Scientist: The target is a DUF1330 domain-containing protein: MSAYIIFDIEVHDQRGYEEYRRLGAPTLATYGGRFLVRGGEAHTIEGSWSPKRVIVLEFDSISQARAWHQSAEYQAAREIRDRTAHSVGIIVQGT

The starting antibody Fv, with heavy (HC) and light (LC) chains each numbered sequentially, is: VH: QVQLQESGAELMKPGASVKLSCKTSGYNFLDFPIEWLKQRPGHGLEWVGEIDLELKTTKYNEKFKGRATFTADTSSNMAYMQLSSLTTEDSAIYYCARLFELVIPGFGYWGQGTSVTVSS VL: DIVMTQSPSSLSVSAGEKVTLSCKSSQSLYNSNFKENLLAWYQQKPGQAPKLLIYGASNRASGVPDRFTGSGSGTDFTLTISSVQAEDLAVYYCQNLYDTPYTFGAGTKLELK

Predicted complex (target, then binder):
């Protein structure tokens, strides 16, 4: 059963965020991660949530999703994202 | 294999606009920005700018700002550069290019070039 | 804008000779996030698009012969061809990839005697 990581990211340093993307995106392959949504247009249908940049990643399992997120190579890229953007994220078990 | 295929030669008059195309294949179009470059005979290479297809952002060399416009059609893997208010100084070969890899930049893949001639 | 200065502007050599091409930038090209000097070298033959030789100052692109070596850091960079061959006759460009605009040097033309 697939698992998903969902981020909602508000970028405040565009140049630094671009560097994060370039370092971070290649780290997915080792863990079988793949993009389903890469900042696509988001439309609020209920509530007052106003998402900025939504990312949806798909993995073969929660274990793979968690391993990627905790990996040394992704965490190095994440340091740049933490300086250049505000992010919230979850792992979700698929059906 | 990654390929960038550019549109054919253009003969233009001063003051006109031209729209150049770059068809990509062999990779996921959203994974890399498309770079645009100009080369005049005897003047070397100039970076015109780039379009980032994931972030939906553009960056322009200030020398071309207001005259160059980058667009893309993700359904056809096509990138476009429109250059307006042409002068004879715009006569050049124009390239589209892509980074060799994401982490360390270098333009590893190039179109064959499109010749634009602007004559009065 | 970062100014890229190449020397010499042209160079005439015999096959088998070692050549050294210089590229200097008006400011450091070192990026601490990538831990690399963001400098590329290109080879361009008449009627062809440029070909990437070196990126990150010293990384050889795939398919580029071992006789091509990039070196240097900060503001001073060198492309070395250890034993020039006939197919190496071209113009060589360096490029800043540190900050926009991504400027090029004026090129060095390599000719055979």
């Amino acid at each position: 059963m697939s698992a998903y990581i969902i981020f909602d990211i508000e970028v405040h340093d565009q140049r630094g965020y671009e560097e994060y993307r370039r370092l971070g995106a290649p780290t997915l392959a080792t863990y079988g991660g793949r993009f389903l949504v890469r900042g696509g247009e988001a439309h609020t249908i209920e509530g007052s949530w106003s998402p900025k940049r939504v990312i949806v990643l798909e993995f073969d399992s929660i274990s793979q999703a968690r391993a990627w997120h905790q990996s040394a190579e992704y965490q190095a890229a994440r340091e740049i994202r933490d300086r250049t953007a505000h992010s919230v994220g979850i792992i979700v078990q698929g059906t | 294999q990654v390929q960038l295929q550019e549109s054919g030669a253009e003969l233009m008059k001063p003051g006109a606009s031209v729209k150049l195309s770059c068809k990509t294949s062999g990779y996921n179009f959203l994974d890399f920005p498309i770079e645009w470059l100009k080369q005049r005979p005897g003047h070397g290479l100039e970076w015109v700018g780039e379009i980032d297809l994931e972030l939906k952002t553009t960056k322009y060399n200030e020398k071309f700002k207001g005259r160059a416009t980058f667009t893309a059609d993700t359904s056809s893997n096509m990138a476009y550069m429109q250059l307006s208010s042409l002068t004879t100084e715009d006569s050049a070969i124009y390239y589209c290019a892509r980074l060799f890899e994401l982490v360390i930049p270098g333009f590893g893949y190039w179109g064959q070039g499109t010749s634009v001639t602007v004559s009065s | 804008d970062i100014v890229m200065t190449q020397s010499p502007s042209s160079l005439s050599v015999s096959a088998g000779e070692k050549v050294t091409l210089s590229c200097k930038s008006s400011q450091s090209l070192y990026n601490s996030n990538f831990k690399e000097n963001l400098l590329a070298w290109y080879q361009q033959k008449p009627g062809q698009a440029p070909k990437l030789l070196i990126y990150g100052a010293s990384n050889r692109a795939s398919g580029v012969p071992d006789r091509f070596t990039g070196s240097g850091s900060g503001t001073d960079f060198t492309l070395t061809i250890s034993s020039v061959q006939a197919e190496d006759l071209a113009v060589y460009y360096c490029q800043n990839l540190y900050d926009t605009p991504y400027t090029f040097g004026a090129g060095t033309k390599l000719e055979l005697k």

Colleague: All structures and binding outcomes here come from computation, not measurement.

Scientist: The first mutant combines HC Phe29Ile, Val103Thr and Phe107Leu. The valine grazes target Arg22, Leu23 and Pro26, while neither phenylalanine has a steady target contact. What happens?

Colleague: Predicted binding is improved, so this becomes the template, the design we build on. HC Thr103 rests against target Leu23, although HC Leu55 stops packing against target Arg53. Threonine may fit this helix better, but the three mutations share the credit.

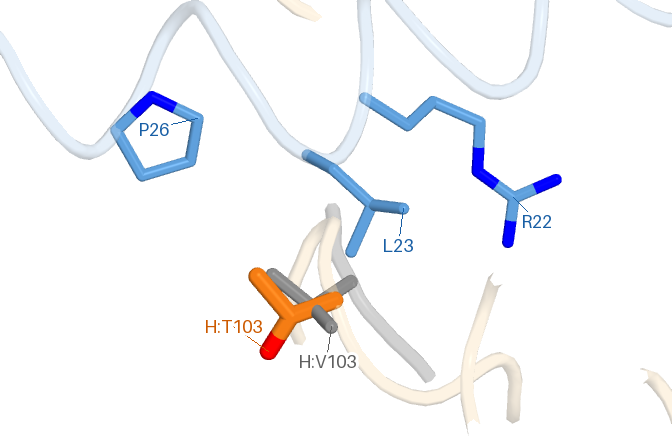
HC Val103Thr beside target Arg22, Leu23 and Pro26, with the old side chain gray, the new one orange and target residues blue. Here and below, any dashes link polar atoms that lie close in one sampled model; a bond that most other predictions lack is treated as absent in the text.

Scientist: What about HC Glu54Ser and Leu99Val with LC Tyr98Phe? The glutamate forms salt bridges with target Arg21, Arg38 and Arg53. The leucine brushes target Arg22, and the tyrosine has a backbone hydrogen bond with target Arg15.

Colleague: That is a large predicted loss, with no reliable placement on the target. Short, neutral serine cannot pair with three arginines, which is the likeliest cause.

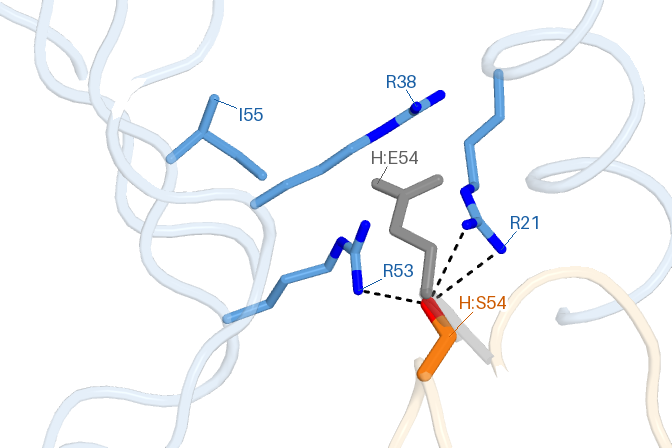
HC Glu54Ser with target Arg21, Arg38, Arg53 and Ile55.

Scientist: Next come HC Leu55Asp and Thr57His with LC Tyr98Ser. On the target, the leucine lies against Tyr17, Glu18 and Arg21, the threonine skims Gln14 and Glu18, and the tyrosine bonds to Arg15.

Colleague: Predicted binding is reduced. HC His57 hydrogen-bonds to target Glu18 and LC Ser98 keeps the backbone bond, but HC Asp55 makes only glancing contacts. Neighboring HC Glu54 and Lys56 lose hydrogen bonds, suggesting that the leucine helps seat this loop.

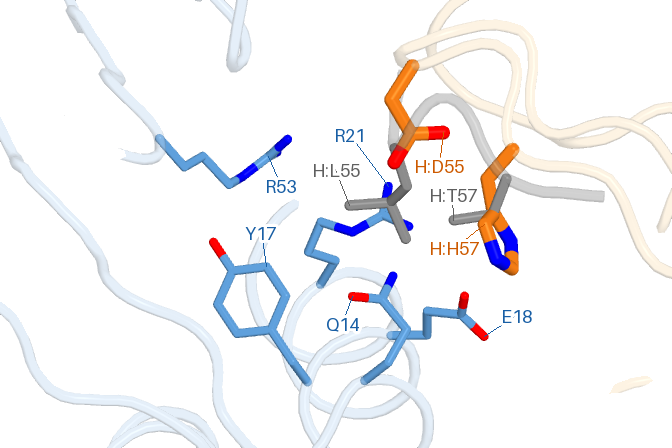
HC Leu55Asp and Thr57His with target Gln14, Tyr17, Glu18, Arg21 and Arg53.

Scientist: And HC Leu99Ala with LC Tyr98Lys, replacing the residues that brush target Arg22 and bond to target Arg15?

Colleague: The modelled interface deteriorates sharply. HC Ala99 has no steady contact, and LC Lys98 loses the backbone bond. Serine keeps that bond, so lysine's positive charge beside the arginine may matter more than the missing ring.

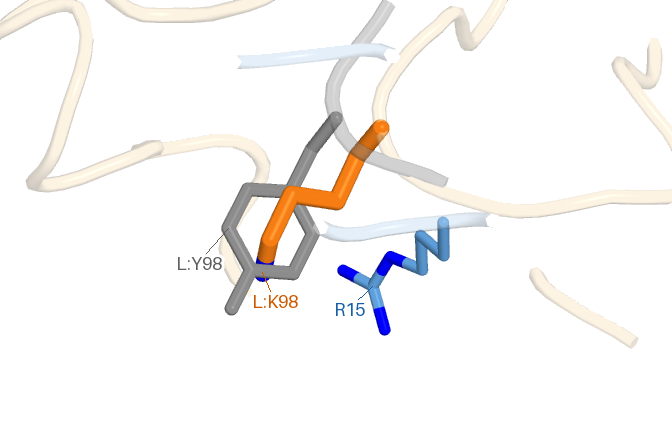
LC Tyr98Lys beside target Arg15.

Scientist: How about HC Asp52Asn with LC Asp99Tyr? The first aspartate forms a salt bridge with target Arg21, and the second just reaches target Arg15.

Colleague: By the model, this mutant is far less likely to bind, and its position is uncertain. Removing two negative charges near arginines plausibly costs attraction.

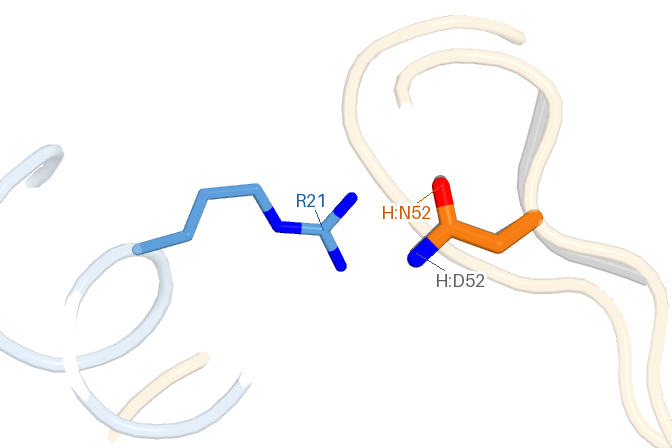
HC Asp52Asn, overlaid on the template's pose, beside target Arg21.

Scientist: Take HC Leu55Ile with LC Asn33Gln. The leucine covers target Tyr17, Glu18 and Arg21. The asparagine hydrogen-bonds to target Glu19 and Arg83 and leans on target Ile80.

Colleague: Predicted binding is greatly reduced, and no dependable pose emerges. Both mutations preserve chemical character, so shape may be responsible: isoleucine branches closer to the backbone, and glutamine holds its amide farther out.

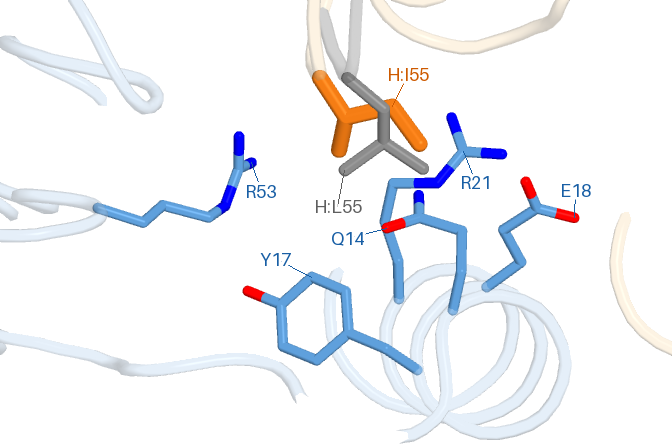
HC Leu55Ile among target Gln14, Tyr17, Glu18, Arg21 and Arg53.

Scientist: What of HC Leu55Val, Leu99Gly and Pro105Phe? The first leucine covers that same patch, and the other two residues lightly touch target Arg22.

Colleague: The predicted loss is large, and the model cannot place the antibody with confidence. Valine has less reach, while adding glycine and removing proline could reshape the third HC binding loop.

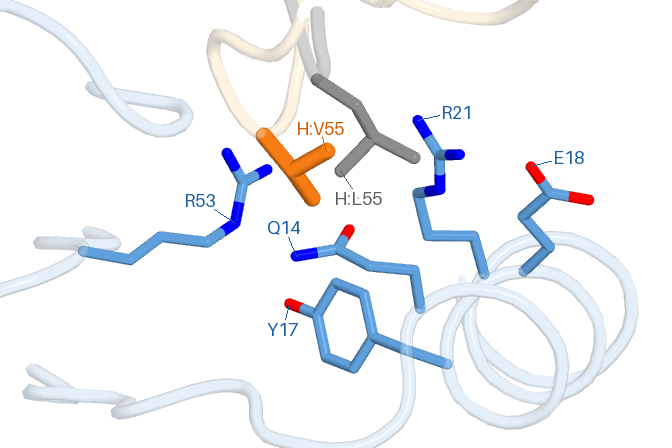
HC Leu55Val among target Gln14, Tyr17, Glu18, Arg21 and Arg53.

Scientist: Now HC Pro33Thr and Thr57Asp. The proline grazes target Arg21, and the threonine skims target Gln14 and Glu18.

Colleague: The modelled interface deteriorates badly. HC Thr33 still grazes the arginine, but HC Asp57 puts a negative charge near target Glu18, so repulsion probably contributes.

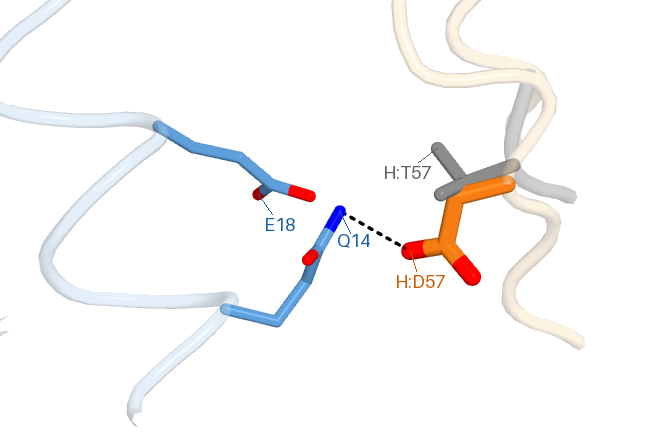
HC Thr57Asp beside target Gln14 and Glu18.

Scientist: Suppose we combine HC Leu30Ile and Asp31Asn with LC Phe34Arg. The leucine packs against target Arg38, the aspartate forms a salt bridge with it, and the phenylalanine lies across target Glu19, Arg22 and Leu23.

Colleague: Predicted binding is much reduced, leaving no trustworthy pose. Asparagine cannot supply the salt bridge, and the new arginine may be repelled by target Arg22.

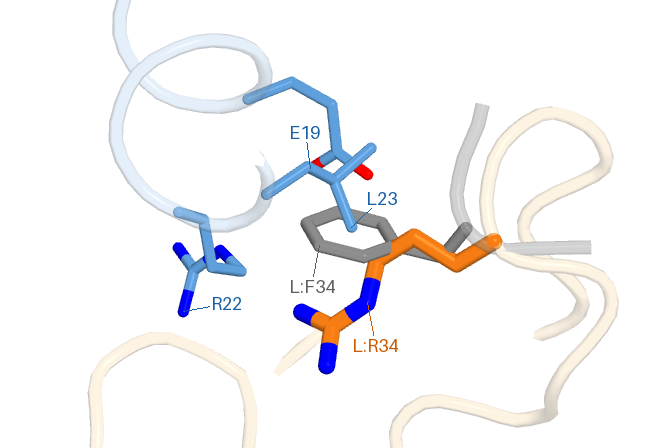
LC Phe34Arg with target Glu19, Arg22 and Leu23.

Scientist: And HC Thr57Lys with LC Phe34Ile? That replaces the threonine near target Gln14 and Glu18, plus the same aromatic ring.

Colleague: This is a predicted loss. HC Lys57 packs against target Gln14, but LC Ile34 scarcely reaches target Arg22 and Leu23. The site seems to prefer a broad ring to a smaller hydrophobic group.

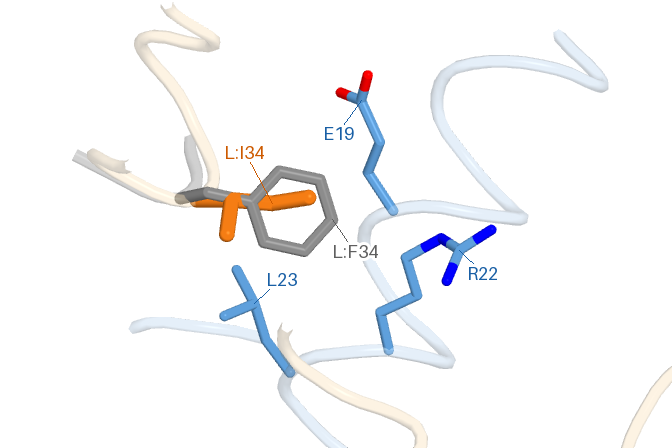
LC Phe34Ile with target Glu19, Arg22 and Leu23.

Scientist: What about HC Leu30Ile with LC Ala61Asp? The leucine rests on target Arg38, and the alanine has no steady target contact.

Colleague: The modelled interface improves, and both mutations join the template. HC Ile30 only brushes target Arg38, LC Asp61 makes no lasting contact, and HC Thr103 gains packing against target Pro26. The mutated residues' own contacts don't explain the gain.

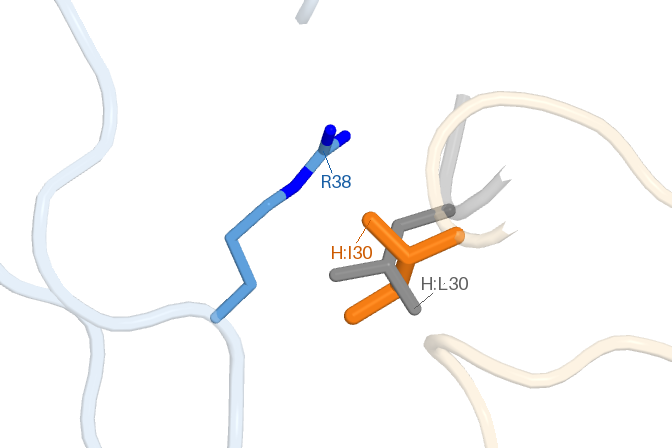
HC Leu30Ile beside target Arg38.

Scientist: Next are HC Phe32Tyr and LC Asn33Asp. The phenylalanine lacks a steady target contact, while the asparagine bonds to target Glu19 and Arg83.

Colleague: Binding is far less likely, by the model. LC Asp33 forms a salt bridge with target Arg83 but sits near the like charge of target Glu19. A neutral amide, able to donate and accept hydrogen bonds, probably suits this mixed pair better.

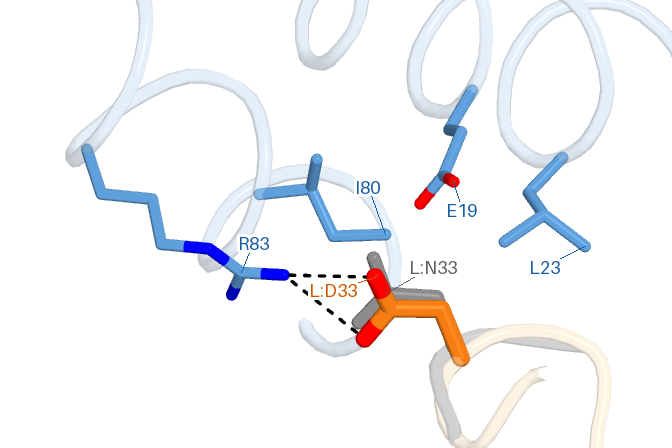
LC Asn33Asp with target Glu19, Leu23, Ile80 and Arg83.

Scientist: How do HC Leu55Gln and Lys56Arg fare? The leucine covers target Tyr17, Glu18 and Arg21, and the lysine hydrogen-bonds to the backbone of target Gly39.

Colleague: They bring a large predicted loss, and the antibody shifts. HC Gln55 bonds to target Gln14 but retains packing only against target Arg21, while HC Arg56 has no steady contact. One new hydrogen bond apparently cannot replace what is lost.

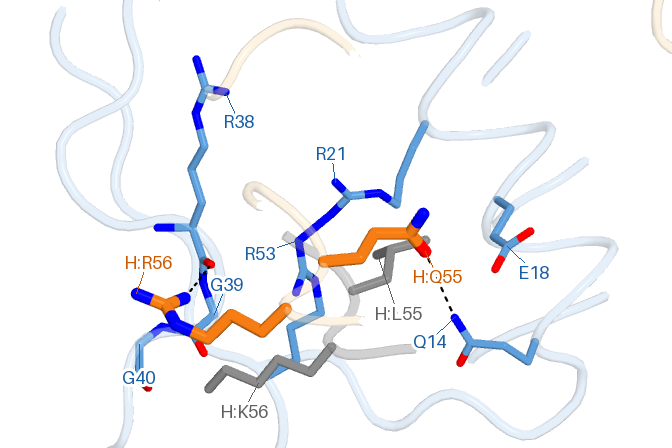
HC Leu55Gln and Lys56Arg with target residues including Gln14, Glu18, Arg21 and Gly39.

Scientist: And HC Pro33Asn with Thr57Arg, where the proline grazes target Arg21 and the threonine skims target Gln14 and Glu18?

Colleague: Predicted binding is reduced. HC Arg57 bonds to and packs against target Gln14, but HC Asn33 has no steady contact. HC Asp52 now lies near target Glu18, and HC Thr103 loses its packing against target Pro26. Those costs may outweigh the added bond.

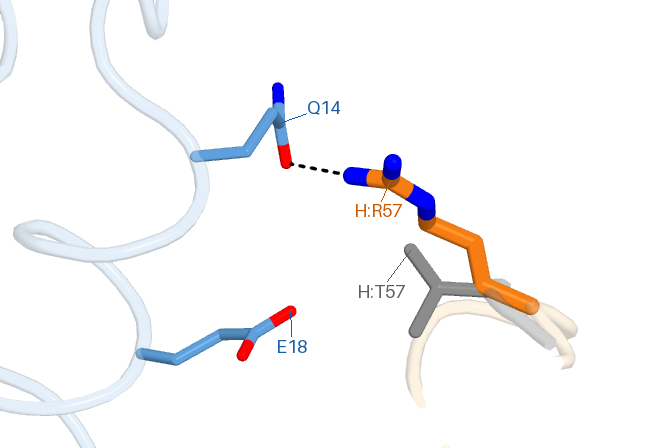
HC Thr57Arg beside target Gln14 and Glu18.

Scientist: What about HC Asn28Asp and Phe100Lys? Neither original residue touches the target consistently.

Colleague: They give a predicted gain and enter the template. Neither new residue has a steady contact, though HC Ile30 now packs against target Arg38. The effect may be indirect, perhaps through loop shape, but the contacts leave that open.

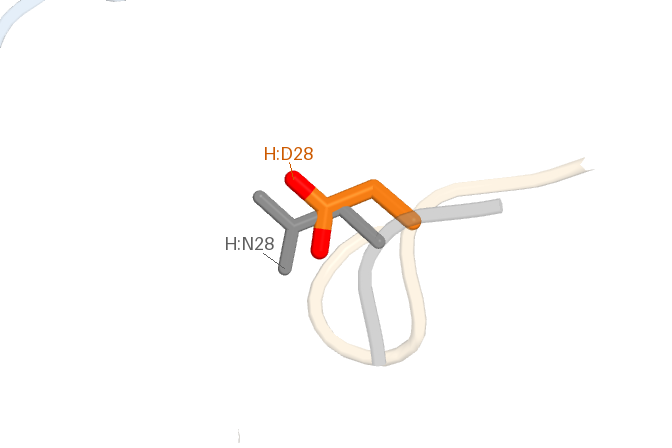
HC Asn28Asp, with no target residue near enough to draw.

Scientist: Consider HC Thr57Ser and Thr103Val. The first threonine skims target Gln14 and Glu18, and the second rests on target Leu23 and Pro26.

Colleague: The modelled interface deteriorates greatly. HC Ser57 keeps the light contacts, HC Val103 packs only against target Leu23, and HC Pro105 gains packing against target Arg22. Threonine may suit HC position 103 better, but such small changes hardly explain so large a loss.

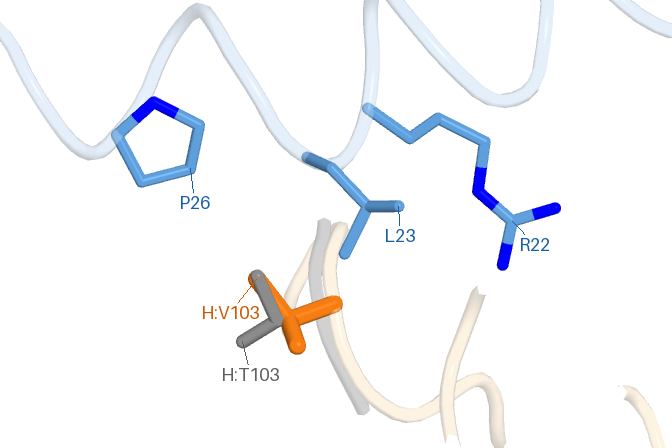
HC Thr103Val with target Arg22, Leu23 and Pro26.

Scientist: And HC Glu54Tyr with Leu102Tyr? The glutamate pairs with target Arg21 and Arg53. The leucine lies against target Arg22 and Pro26, with a backbone hydrogen bond to that arginine.

Colleague: The predicted loss is large, with no credible pose. Like serine, tyrosine removes the negative charge at HC position 54, and two bulky rings may also crowd the interface.

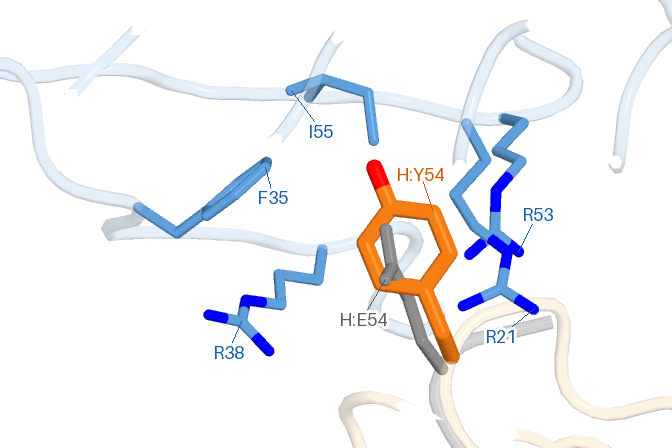
HC Glu54Tyr with target Arg21, Phe35, Arg38, Arg53 and Ile55.

Scientist: Which design is best overall?

Colleague: The template carrying HC Asn28Asp, Phe29Ile, Leu30Ile, Phe100Lys, Val103Thr and Phe107Leu, plus LC Ala61Asp. By the model, it is far more likely to bind than the start, and its interface is confidently predicted: VH: QVQLQESGAELMKPGASVKLSCKTSGYDIIDFPIEWLKQRPGHGLEWVGEIDLELKTTKYNEKFKGRATFTADTSSNMAYMQLSSLTTEDSAIYYCARLKELTIPGLGYWGQGTSVTVSS VL: DIVMTQSPSSLSVSAGEKVTLSCKSSQSLYNSNFKENLLAWYQQKPGQAPKLLIYGASNRDSGVPDRFTGSGSGTDFTLTISSVQAEDLAVYYCQNLYDTPYTFGAGTKLELK

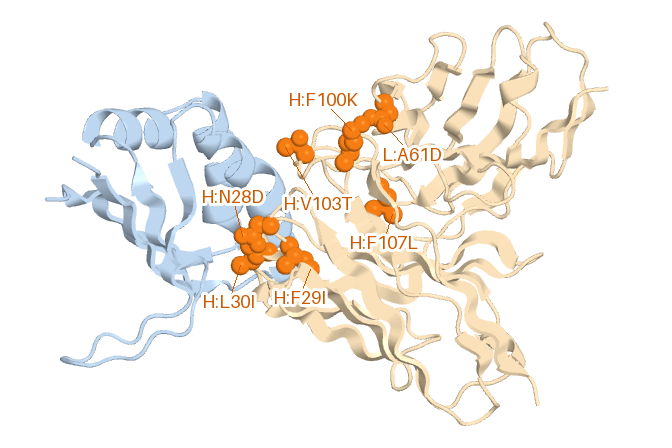
The final complex, with the target pale blue, the antibody pale orange and side chains that differ from the start as orange spheres.

Scientist: So what does this target want from a binder?

Colleague: The predictions favor acids facing its arginines: HC Asp31 at target Arg38, HC Asp52 at target Arg21, HC Glu54 at target Arg21 and Arg53, and LC Asp99 at target Arg15. Its glutamates take different partners, with HC Lys59 at target Glu18 and the neutral amides of LC Asn31 and Asn33 at target Glu19. For packing, the model favors HC Leu55, Leu102 and Thr103 and the ring of LC Phe34.

The predictions argue against removing those acids, adding acids beside target Glu18 or Glu19, or trading close packing for a hydrogen bond. Predicted gains come with subtle changes at the interface and mutations outside it. Since every mutant combines mutations, each single-position preference remains an inference.